# Varying a minibinder against an archaeal TerB family protein

The target was a TerB family tellurite resistance protein from Archaea: MALEPSRGLYLYLRTLNEALGDGIVTNDEAQILKVLANALGVRPSETAECLSVARGESVNPFDELEEDYSGHRMGDVTTYQTALIAALDDEVISEDEWSMLNSLRTLIGLQKDQHTMIEEAIRSMEDVDRTGLRRIERLNRFNTVCPY

The starting design was a minibinder of 94 residues: SKEKAEFYKDMFDIFELIMNVIKRRLKEGAEVTKESINLAEVDIEAAEKLIKEAEEEGIFEDEEDLEDAKKKLKNARKVLKLQKKKYNEQLAAQ

A model of the two together, with the target as the first chain:
Amino acid sequence: MALEPSRGLYLYLRTLNEALGDGIVTNDEAQILKVLANALGVRPSETAECLSVARGESVNPFDELEEDYSGHRMGDVTTYQTALIAALDDEVISEDEWSMLNSLRTLIGLQKDQHTMIEEAIRSMEDVDRTGLRRIERLNRFNTVCPY
Amino acid sequence: SKEKAEFYKDMFDIFELIMNVIKRRLKEGAEVTKESINLAEVDIEAAEKLIKEAEEEGIFEDEEDLEDAKKKLKNARKVLKLQKKKYNEQLAAQ
């Protein structure tokens, strides 16, 4: 099934490409990608096709469309915040997770000092809320009730 | 729904924590940068959109939750004004 281009799909695919690089997607990277797919409105059927595209097995829907989707947009910051929360769930950002996050941060035009402020804020957030839910589970509520 | 309401409250909690980092840096006398002002502006714009959405869709079951979100936005706007004042003072001192 052909992928319909969108900003969310573009960001997801670019982040997936970084995670694959020359190797295998690690468990930590896979968890971030799952959270990103939900935050970006990328459906499970689309994520499977994205993997095929990233492996070079299917046509990239953004070939010759890159400039239409590569601009920096203000709404992308909340997507980055979500990804960073997922990465900080185990308190340590792995080298693989940092590579993905840095790629995403650069793609959306977020500066390193802005990342530092966001990280500091998230680290001050309690790991488990008053209802017993972990940070990443709280963010997943949005994706189960309101996809956007 | 109750799940959507809890998500919105989490987003406003994160928003407030970011503003608290910015406010603490101001209290400590840290240099205000364009990057810190931009972050505050982006988060305030996002919070404004979320509040509008929450009002229009009746997201919060408890009206106190909407009032709390609006209070956080009001406080964030004050922090932004202080940032801009300090930034302008820094420019004038150069």
């Amino acid at each position: 099934m052909a992928l319909e281009p969108s900003r969310g799909l573009y960001l997801y695919l670019r982040t997936l490409n970084e995670a694959l690089g020359d190797g295998i997607v690690t468990n930590d990277e896979a968890q971030i990608l799952k959270v990103l797919a939900n935050a970006l409105g990328v459906r499970p059927s689309e994520t499977a096709e994205c993997l095929s595209v990233a492996r070079g097995e299917s046509v990239n829907p953004f070939d010759e469309l890159e400039e239409d989707y590569s601009g920096h947009r203000m709404g992308d910051v909340t997507t980055y915040q979500t990804a960073l929360i997922a990465a900080l769930d185990d308190e340590v950002i792995s080298e693989d997770e940092w590579s993905m996050l840095n790629s995403l941060r650069t793609l959306i035009g977020l500066q390193k000092d802005q990342h530092t402020m966001i990280e500091e804020a998230i680290r001050s957030m309690e790991d488990v809320d008053r209802t017993g839910l972990r940070r990443i589970e709280r963010l997943n509520r949005f994706n189960t009730v309101c996809p956007y | 729904s109750k799940e959507k309401a809890e998500f919105y409250k989490d987003m406003f909690d994160i928003f407030e924590l970011i503003m608290n980092v910015i406010k603490r840096r101001l209290k400590e006398g840290a240099e205000v940068t364009k990057e810190s002002i931009n972050l505050a502006e982006v988060d305030i714009e996002a919070a404004e959109k979320l509040i509008k959405e929450a009002e229009e869709e009746g997201i919060f079951e408890d009206e106190e939750d909407l009032e709390d979100a609006k209070k956080k936005l009001k406080n964030a706007r004050k922090v932004l004004k202080l940032q801009k004042k300090k930034y302008n003072e820094q420019l004038a001192a150069q």

The site was mostly helical. The binder's first helix lay across a nonpolar strip of the target that included Met117, Ala121, Met125, Phe142 and Val145, with salt bridges to target Asp113, Glu120 and Arg141. Its second helix met target Met74, Val77, Gln81, Gln114 and their neighbours.

All structures and effects on binding described here are computed estimates, not measurements. Each variant was made from the reference, meaning the best design so far, and compared with it. Edited residues always belong to the binder.

Variant 1. Phe7Gly removed a first-helix ring that had rested against target Phe142. With this edit, binding was predicted to be far poorer, and the starting design remained the reference. The binder could not be placed on the target with confidence. In this sequence, the loss of the ring's packing may have gone uncompensated, and glycine also tends to loosen a helix.

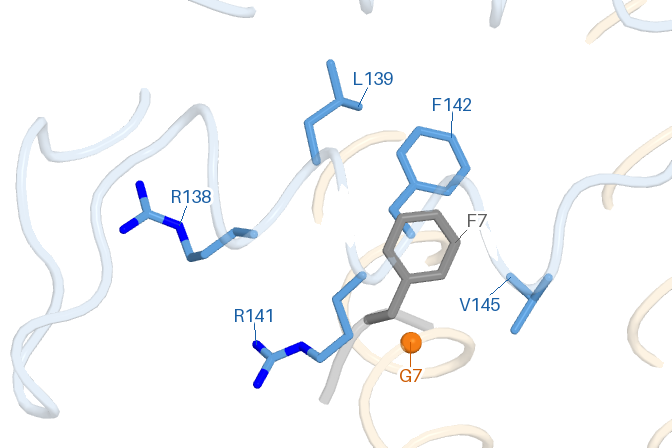
Phe7Gly is shown with the old side chain in gray, the new residue in orange, and target Arg138, Leu139, Arg141, Phe142 and Val145 in blue. Here and below, any dashes link polar atoms that lie close in one sampled model; the text counts only contacts that most of the models share.

Variant 2. Glu3Gln and Val21Arg changed the first helix, where Glu3 had touched target Val145 and Val21 had sat against target Met117, Glu120 and Ala121. The takeaway was that predicted binding deteriorated sharply, so neither edit was kept. No reliable arrangement of the complex emerged. Arginine may have been too long for the valine's space, although the two effects could not be separated.

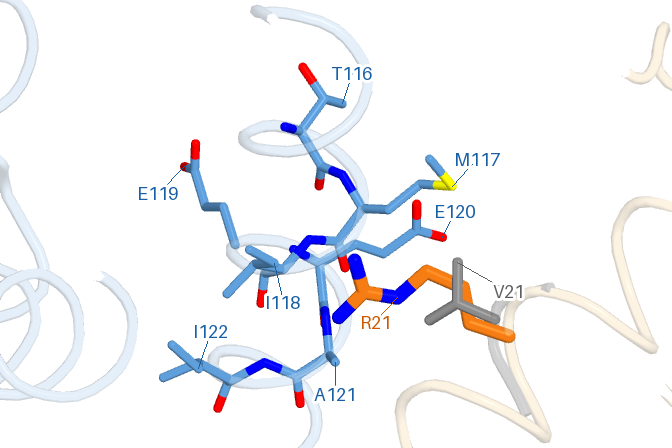
Val21Arg is shown near target Met117, Glu120 and Ala121, with the variant laid onto the reference's pose.

Variant 3. Lys4Glu reversed a charge beside target Val145, and Ile18Arg replaced a first-helix residue lying against target Gln81, Ile118 and Ala121. In this variant, modelled recognition of the target was far poorer, and the reference stood. The binder's placement was uncertain. Burying a charge on a largely nonpolar patch was a plausible cost, but Lys4Glu could also have contributed.

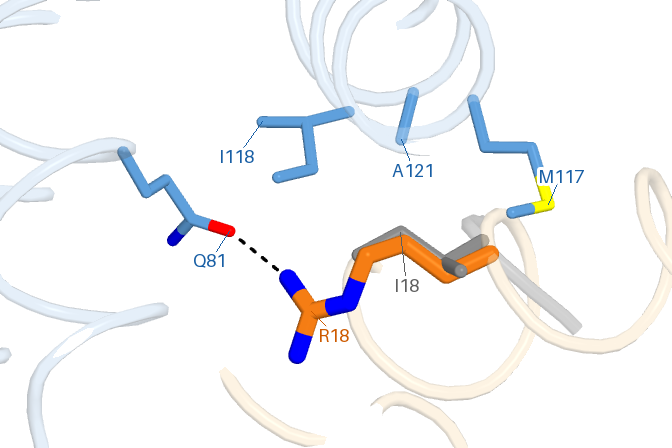
Ile18Arg is shown with target Gln81, Met117, Ile118 and Ala121.

Variant 4. Asp10Pro replaced a first-helix aspartate that had formed a salt bridge with target Arg141 while lying near the like charge of target Asp129. Against the reference, predicted affinity was far lower, and the edit was dropped. No dependable pose was found. Proline lacks both the charge and the backbone NH that a helix uses, so it probably disturbed the helix as well as the bridge.

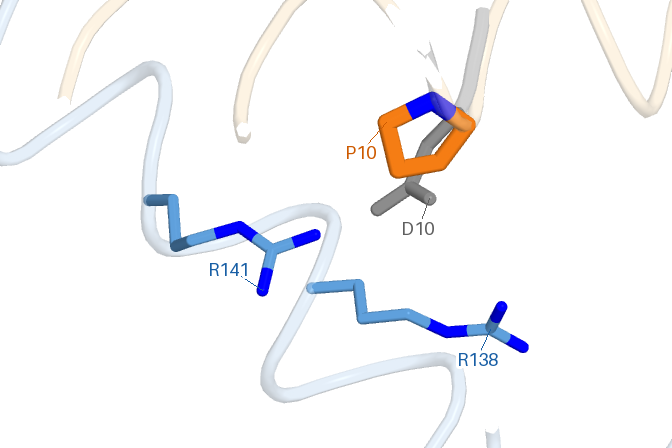
Asp10Pro is shown near target Arg138 and Arg141, with the variant laid onto the reference's pose.

Variant 5. Asp43Gln lengthened and neutralized a second-helix residue that had hydrogen-bonded to target Gln81. With this edit, binding was expected to be better, and the variant became the reference. Gln43 kept the bond, while binder Phe7 gained contact with target Pro147 and binder Ile14 with target Phe142. A neutral amide may have been easier to bury than a carboxylate, letting the binder settle differently.

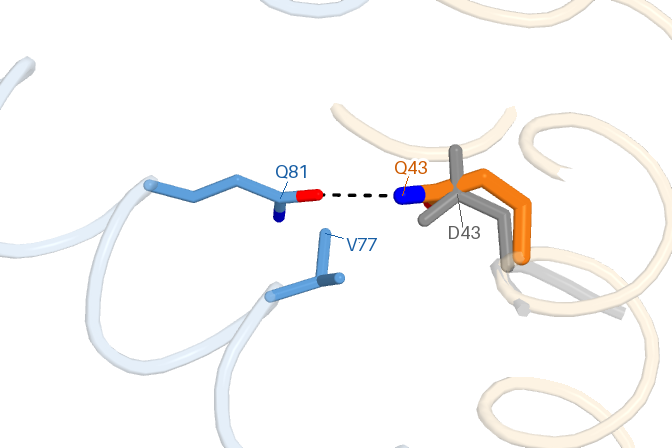
Asp43Gln is shown with target Val77 and Gln81.

Variant 6. Ser36Asp put a charge on the second helix where serine had nestled against target Met117. The takeaway was a steep decline in predicted binding, so serine stayed. The complex could not be modelled with confidence. A carboxylate was probably ill suited to a spot beside nonpolar methionine and near the target's acidic Asp113.

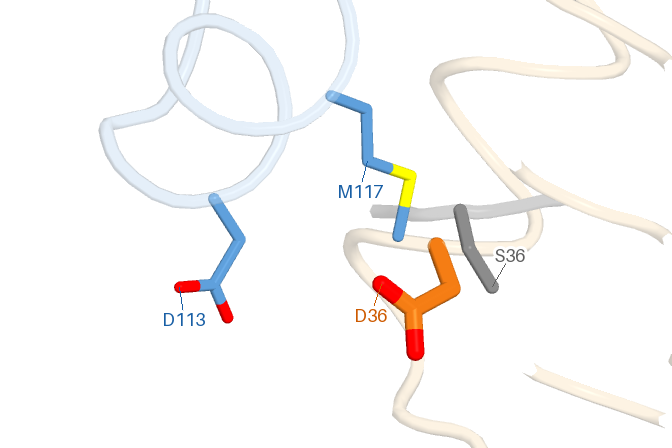
Ser36Asp is shown with target Asp113 and Met117.

Variant 7. Phe7Ala trimmed the ring that by then touched target Phe142, Val145, Cys146 and Pro147, and Gln43Met replaced the partner of target Gln81. In this variant, computed recognition was far poorer, and both edits were discarded. Ala7 reached target Arg141 and Phe142, while Met43 leaned on target Val77 without the hydrogen bond. The smaller nonpolar surface, the lost bond or both may have been responsible.

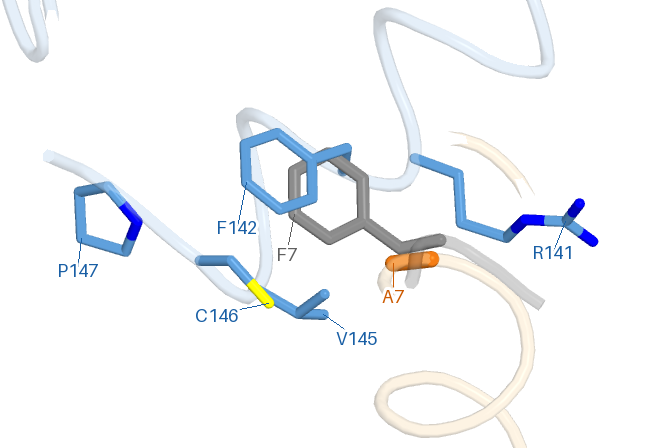
Phe7Ala is shown with target Arg141, Phe142, Val145, Cys146 and Pro147.

Variant 8. Phe7Gly removed the same ring, this time alongside Ala46Gln, at a second-helix position that had only grazed target Thr78. Against the reference, predicted affinity was far higher, and both edits were carried forward. Gln46 hydrogen-bonded to target Thr78 and lay against target Met74. Gly7 made only faint contact, but binder Leu50 reached target Phe142 and binder Arg25 gained a salt bridge to target Glu120. A firmer hold by the second helix may have made the ring dispensable. However, Ala46Gln was never tried alone, and Gln43 had been absent from variant 1, so the gain belonged to the pair.

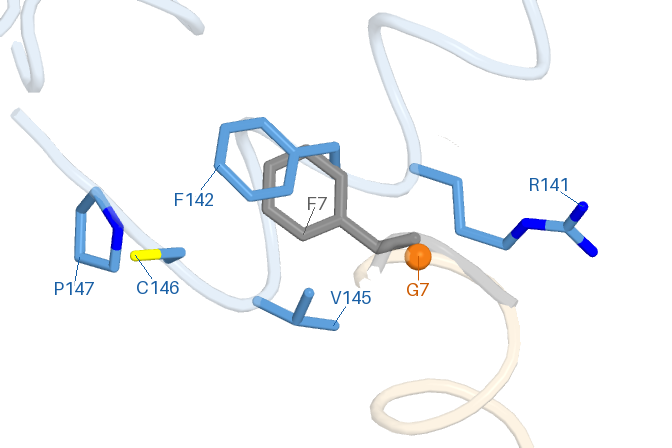
Phe7Gly is shown with target Arg141, Phe142, Val145, Cys146 and Pro147.

Variant 9. Val21His introduced a polar ring where valine had fitted against target Met117, Glu120 and Ala121. With this edit, binding was predicted to be much poorer, and valine was retained. His21 kept those neighbours and hydrogen-bonded to target Glu120, but binder Arg24 lost its salt bridge to that residue. The new bond apparently did not repay the extra bulk and the lost charge pairing.

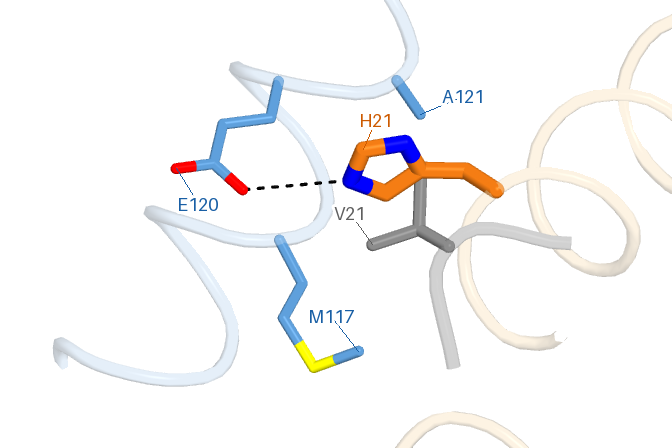
Val21His is shown with target Met117, Glu120 and Ala121.

Variant 10. Ser36Gln placed a longer neutral side chain at the serine's contact with target Met117. The takeaway was that modelled binding deteriorated, leaving the reference unchanged. Gln36 still touched the methionine and binder Leu17 regained target Ala121, but binder Lys49 lost target Met74. Together with Ser36Asp, this suggested that the position suited a small residue.

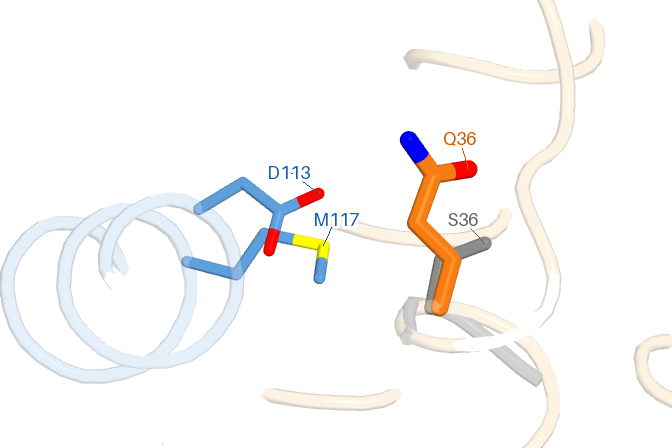
Ser36Gln is shown with target Asp113 and Met117.

Variant 11. Lys4Tyr changed a contact with target Val145, and Val21Glu changed the one with target Met117, Glu120 and Ala121. In this variant, predicted recognition was far poorer, and neither edit was kept. Tyr4 still met target Val145, whereas Glu21 lost target Ala121 and brought its negative charge close to target Glu120. Repulsion was a likely cause, though the tyrosine's share was unknown.

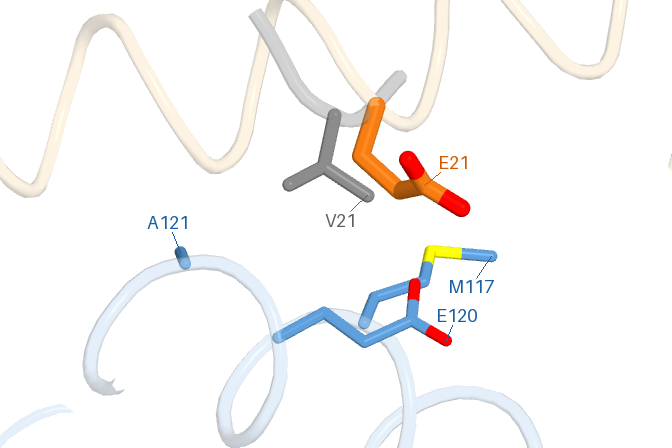
Val21Glu is shown with target Met117, Glu120 and Ala121.

Variant 12. Val21Tyr set a large aromatic side chain in the valine's place among target Met117, Glu120 and Ala121. Relative to the reference, computed affinity was far lower, so valine again stayed. No trustworthy bound structure was obtained. As with the other replacements here, the likely difficulty was a larger, more polar residue where the helices came close together.

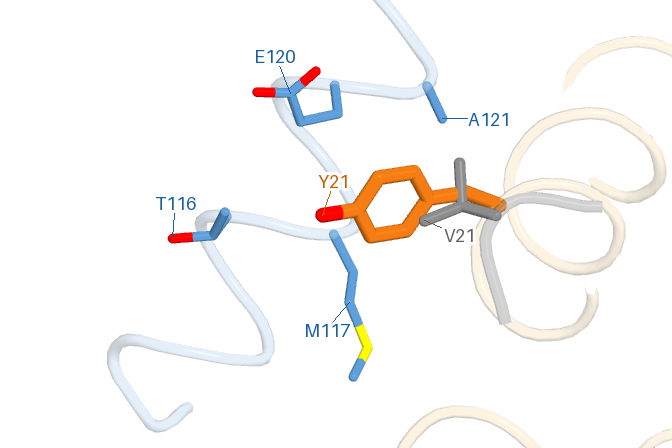
Val21Tyr is shown with target Thr116, Met117, Glu120 and Ala121.

Variant 13. Tyr8Gly and Ile14Val shrank first-helix residues that had rested on target Val145 and Met125, respectively. With these edits, binding was expected to be poorer, and the reference stood. Gly8 only brushed its partner, Val14 kept its contact, and binder Leu50 lost target Phe142. Binder Lys9 also came near the like charge of target Arg130. Thinner packing or a more flexible helix could have explained the decline.

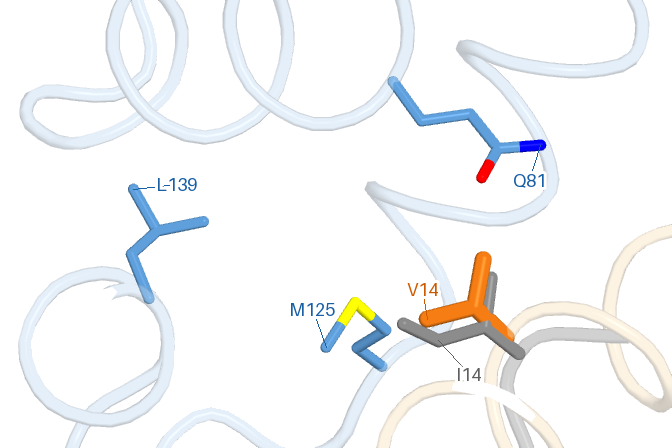
Ile14Val is shown with target Gln81, Met125 and Leu139.

Variant 14. Met11Phe changed a first-helix contact with target Phe142. Glu35Ser shortened a second-helix residue that had touched target Gln111 and Gln114, with a backbone hydrogen bond to the latter. The takeaway was that predicted binding improved, making this the reference. Phe11 lay against target Phe142, and Ser35 kept the old contacts while adding a hydrogen bond to target Asp113. Aromatic packing and the swap of an acid for a hydroxyl near that aspartate may both have helped, but neither was tested alone.

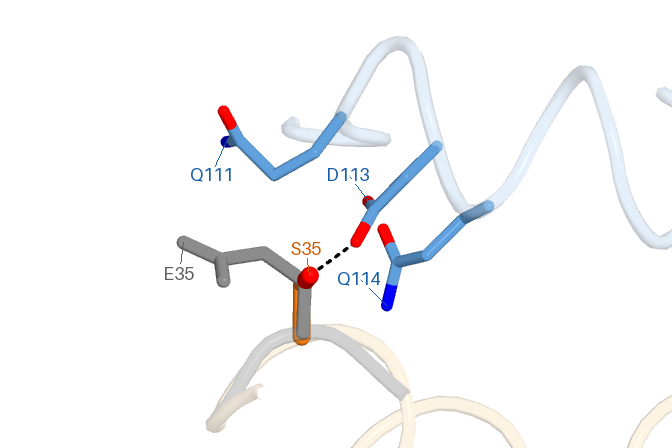
Glu35Ser is shown with target Gln111, Asp113 and Gln114.

Variant 15. Lys4Arg altered the residue beside target Val145, and Ile18Asn made a contact with target Ala121 polar. In this variant, modelled recognition was poorer, and both edits were dropped. Arg4 only skimmed target Thr144. Asn18 kept its contact and hydrogen-bonded to target Gln81, but binder Gln46 lost its bond to target Thr78. That loss, weaker packing at position 4 or a buried polar group at position 18 may have outweighed the gain.

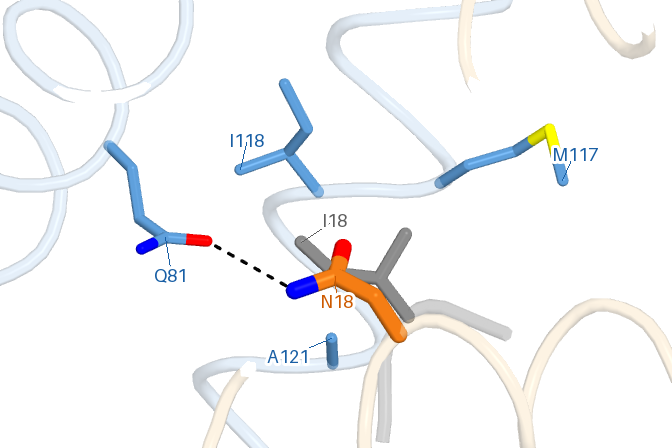
Ile18Asn is shown with target Gln81, Met117, Ile118 and Ala121.

Variant 16. Leu39Ile moved the branch point of a second-helix residue that had touched target Val77, Gln114, Met117 and Ile118. Against the reference, predicted affinity was similar, and leucine was kept. Ile39 held all those contacts except target Ile118, while binder Phe11 shifted from target Phe142 to target Thr78 and Val145. A nonpolar residue of the same size apparently served about as well.

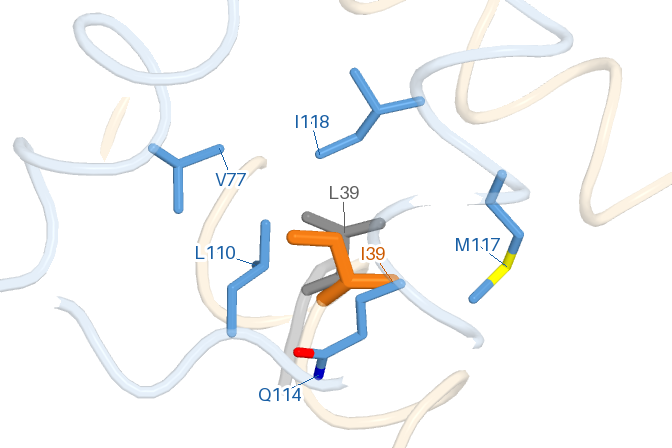
Leu39Ile is shown with target Val77, Leu110, Gln114, Met117 and Ile118.

The best design overall was variant 14, which carried Phe7Gly, Met11Phe, Glu35Ser, Asp43Gln and Ala46Gln. Its interface was modelled with confidence, and it was predicted to bind far better than the starting design.

Its sequence was: SKEKAEGYKDFFDIFELIMNVIKRRLKEGAEVTKSSINLAEVQIEQAEKLIKEAEEEGIFEDEEDLEDAKKKLKNARKVLKLQKKKYNEQLAAQ

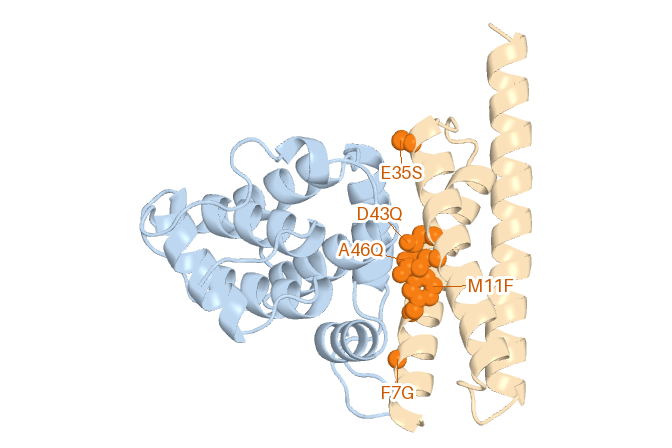
The final complex is shown with the target in pale blue, the binder in pale orange, and side chains that differ from the start as orange spheres.

Against this target, the predictions favored a nonpolar face on the binder's first helix, with Phe11, Ile14, Leu17, Ile18 and Val21 covering the target strip from Phe142 through Met125 and Ala121 to Met117. Position 21 appeared to need a compact nonpolar side chain. Beside that face, binder Arg24 and Arg25 paired with target Glu120, and binder Asp10 with target Arg141.

On the binder's second helix, the predictions favored small, uncharged residues at 35 and 36, leucine or isoleucine at 39, and glutamine at 43 and 46. Gln46 reached target Met74 and Thr78, whereas Gln43 no longer showed its hydrogen bond in the final model. Support for Phe11, Ser35 and Gln46 came only from paired edits, and giving up the ring at position 7 was favorable only with both glutamines present.

The predictions argued against bulk or charge at binder positions 21 and 36, proline at 10 and, less certainly, polar residues at 18 or shrinking 8 and 14 together. They also favored judging a new hydrogen bond by the whole interface, since variants that gained one at 18 or 21 lost other interactions and were predicted to bind less well.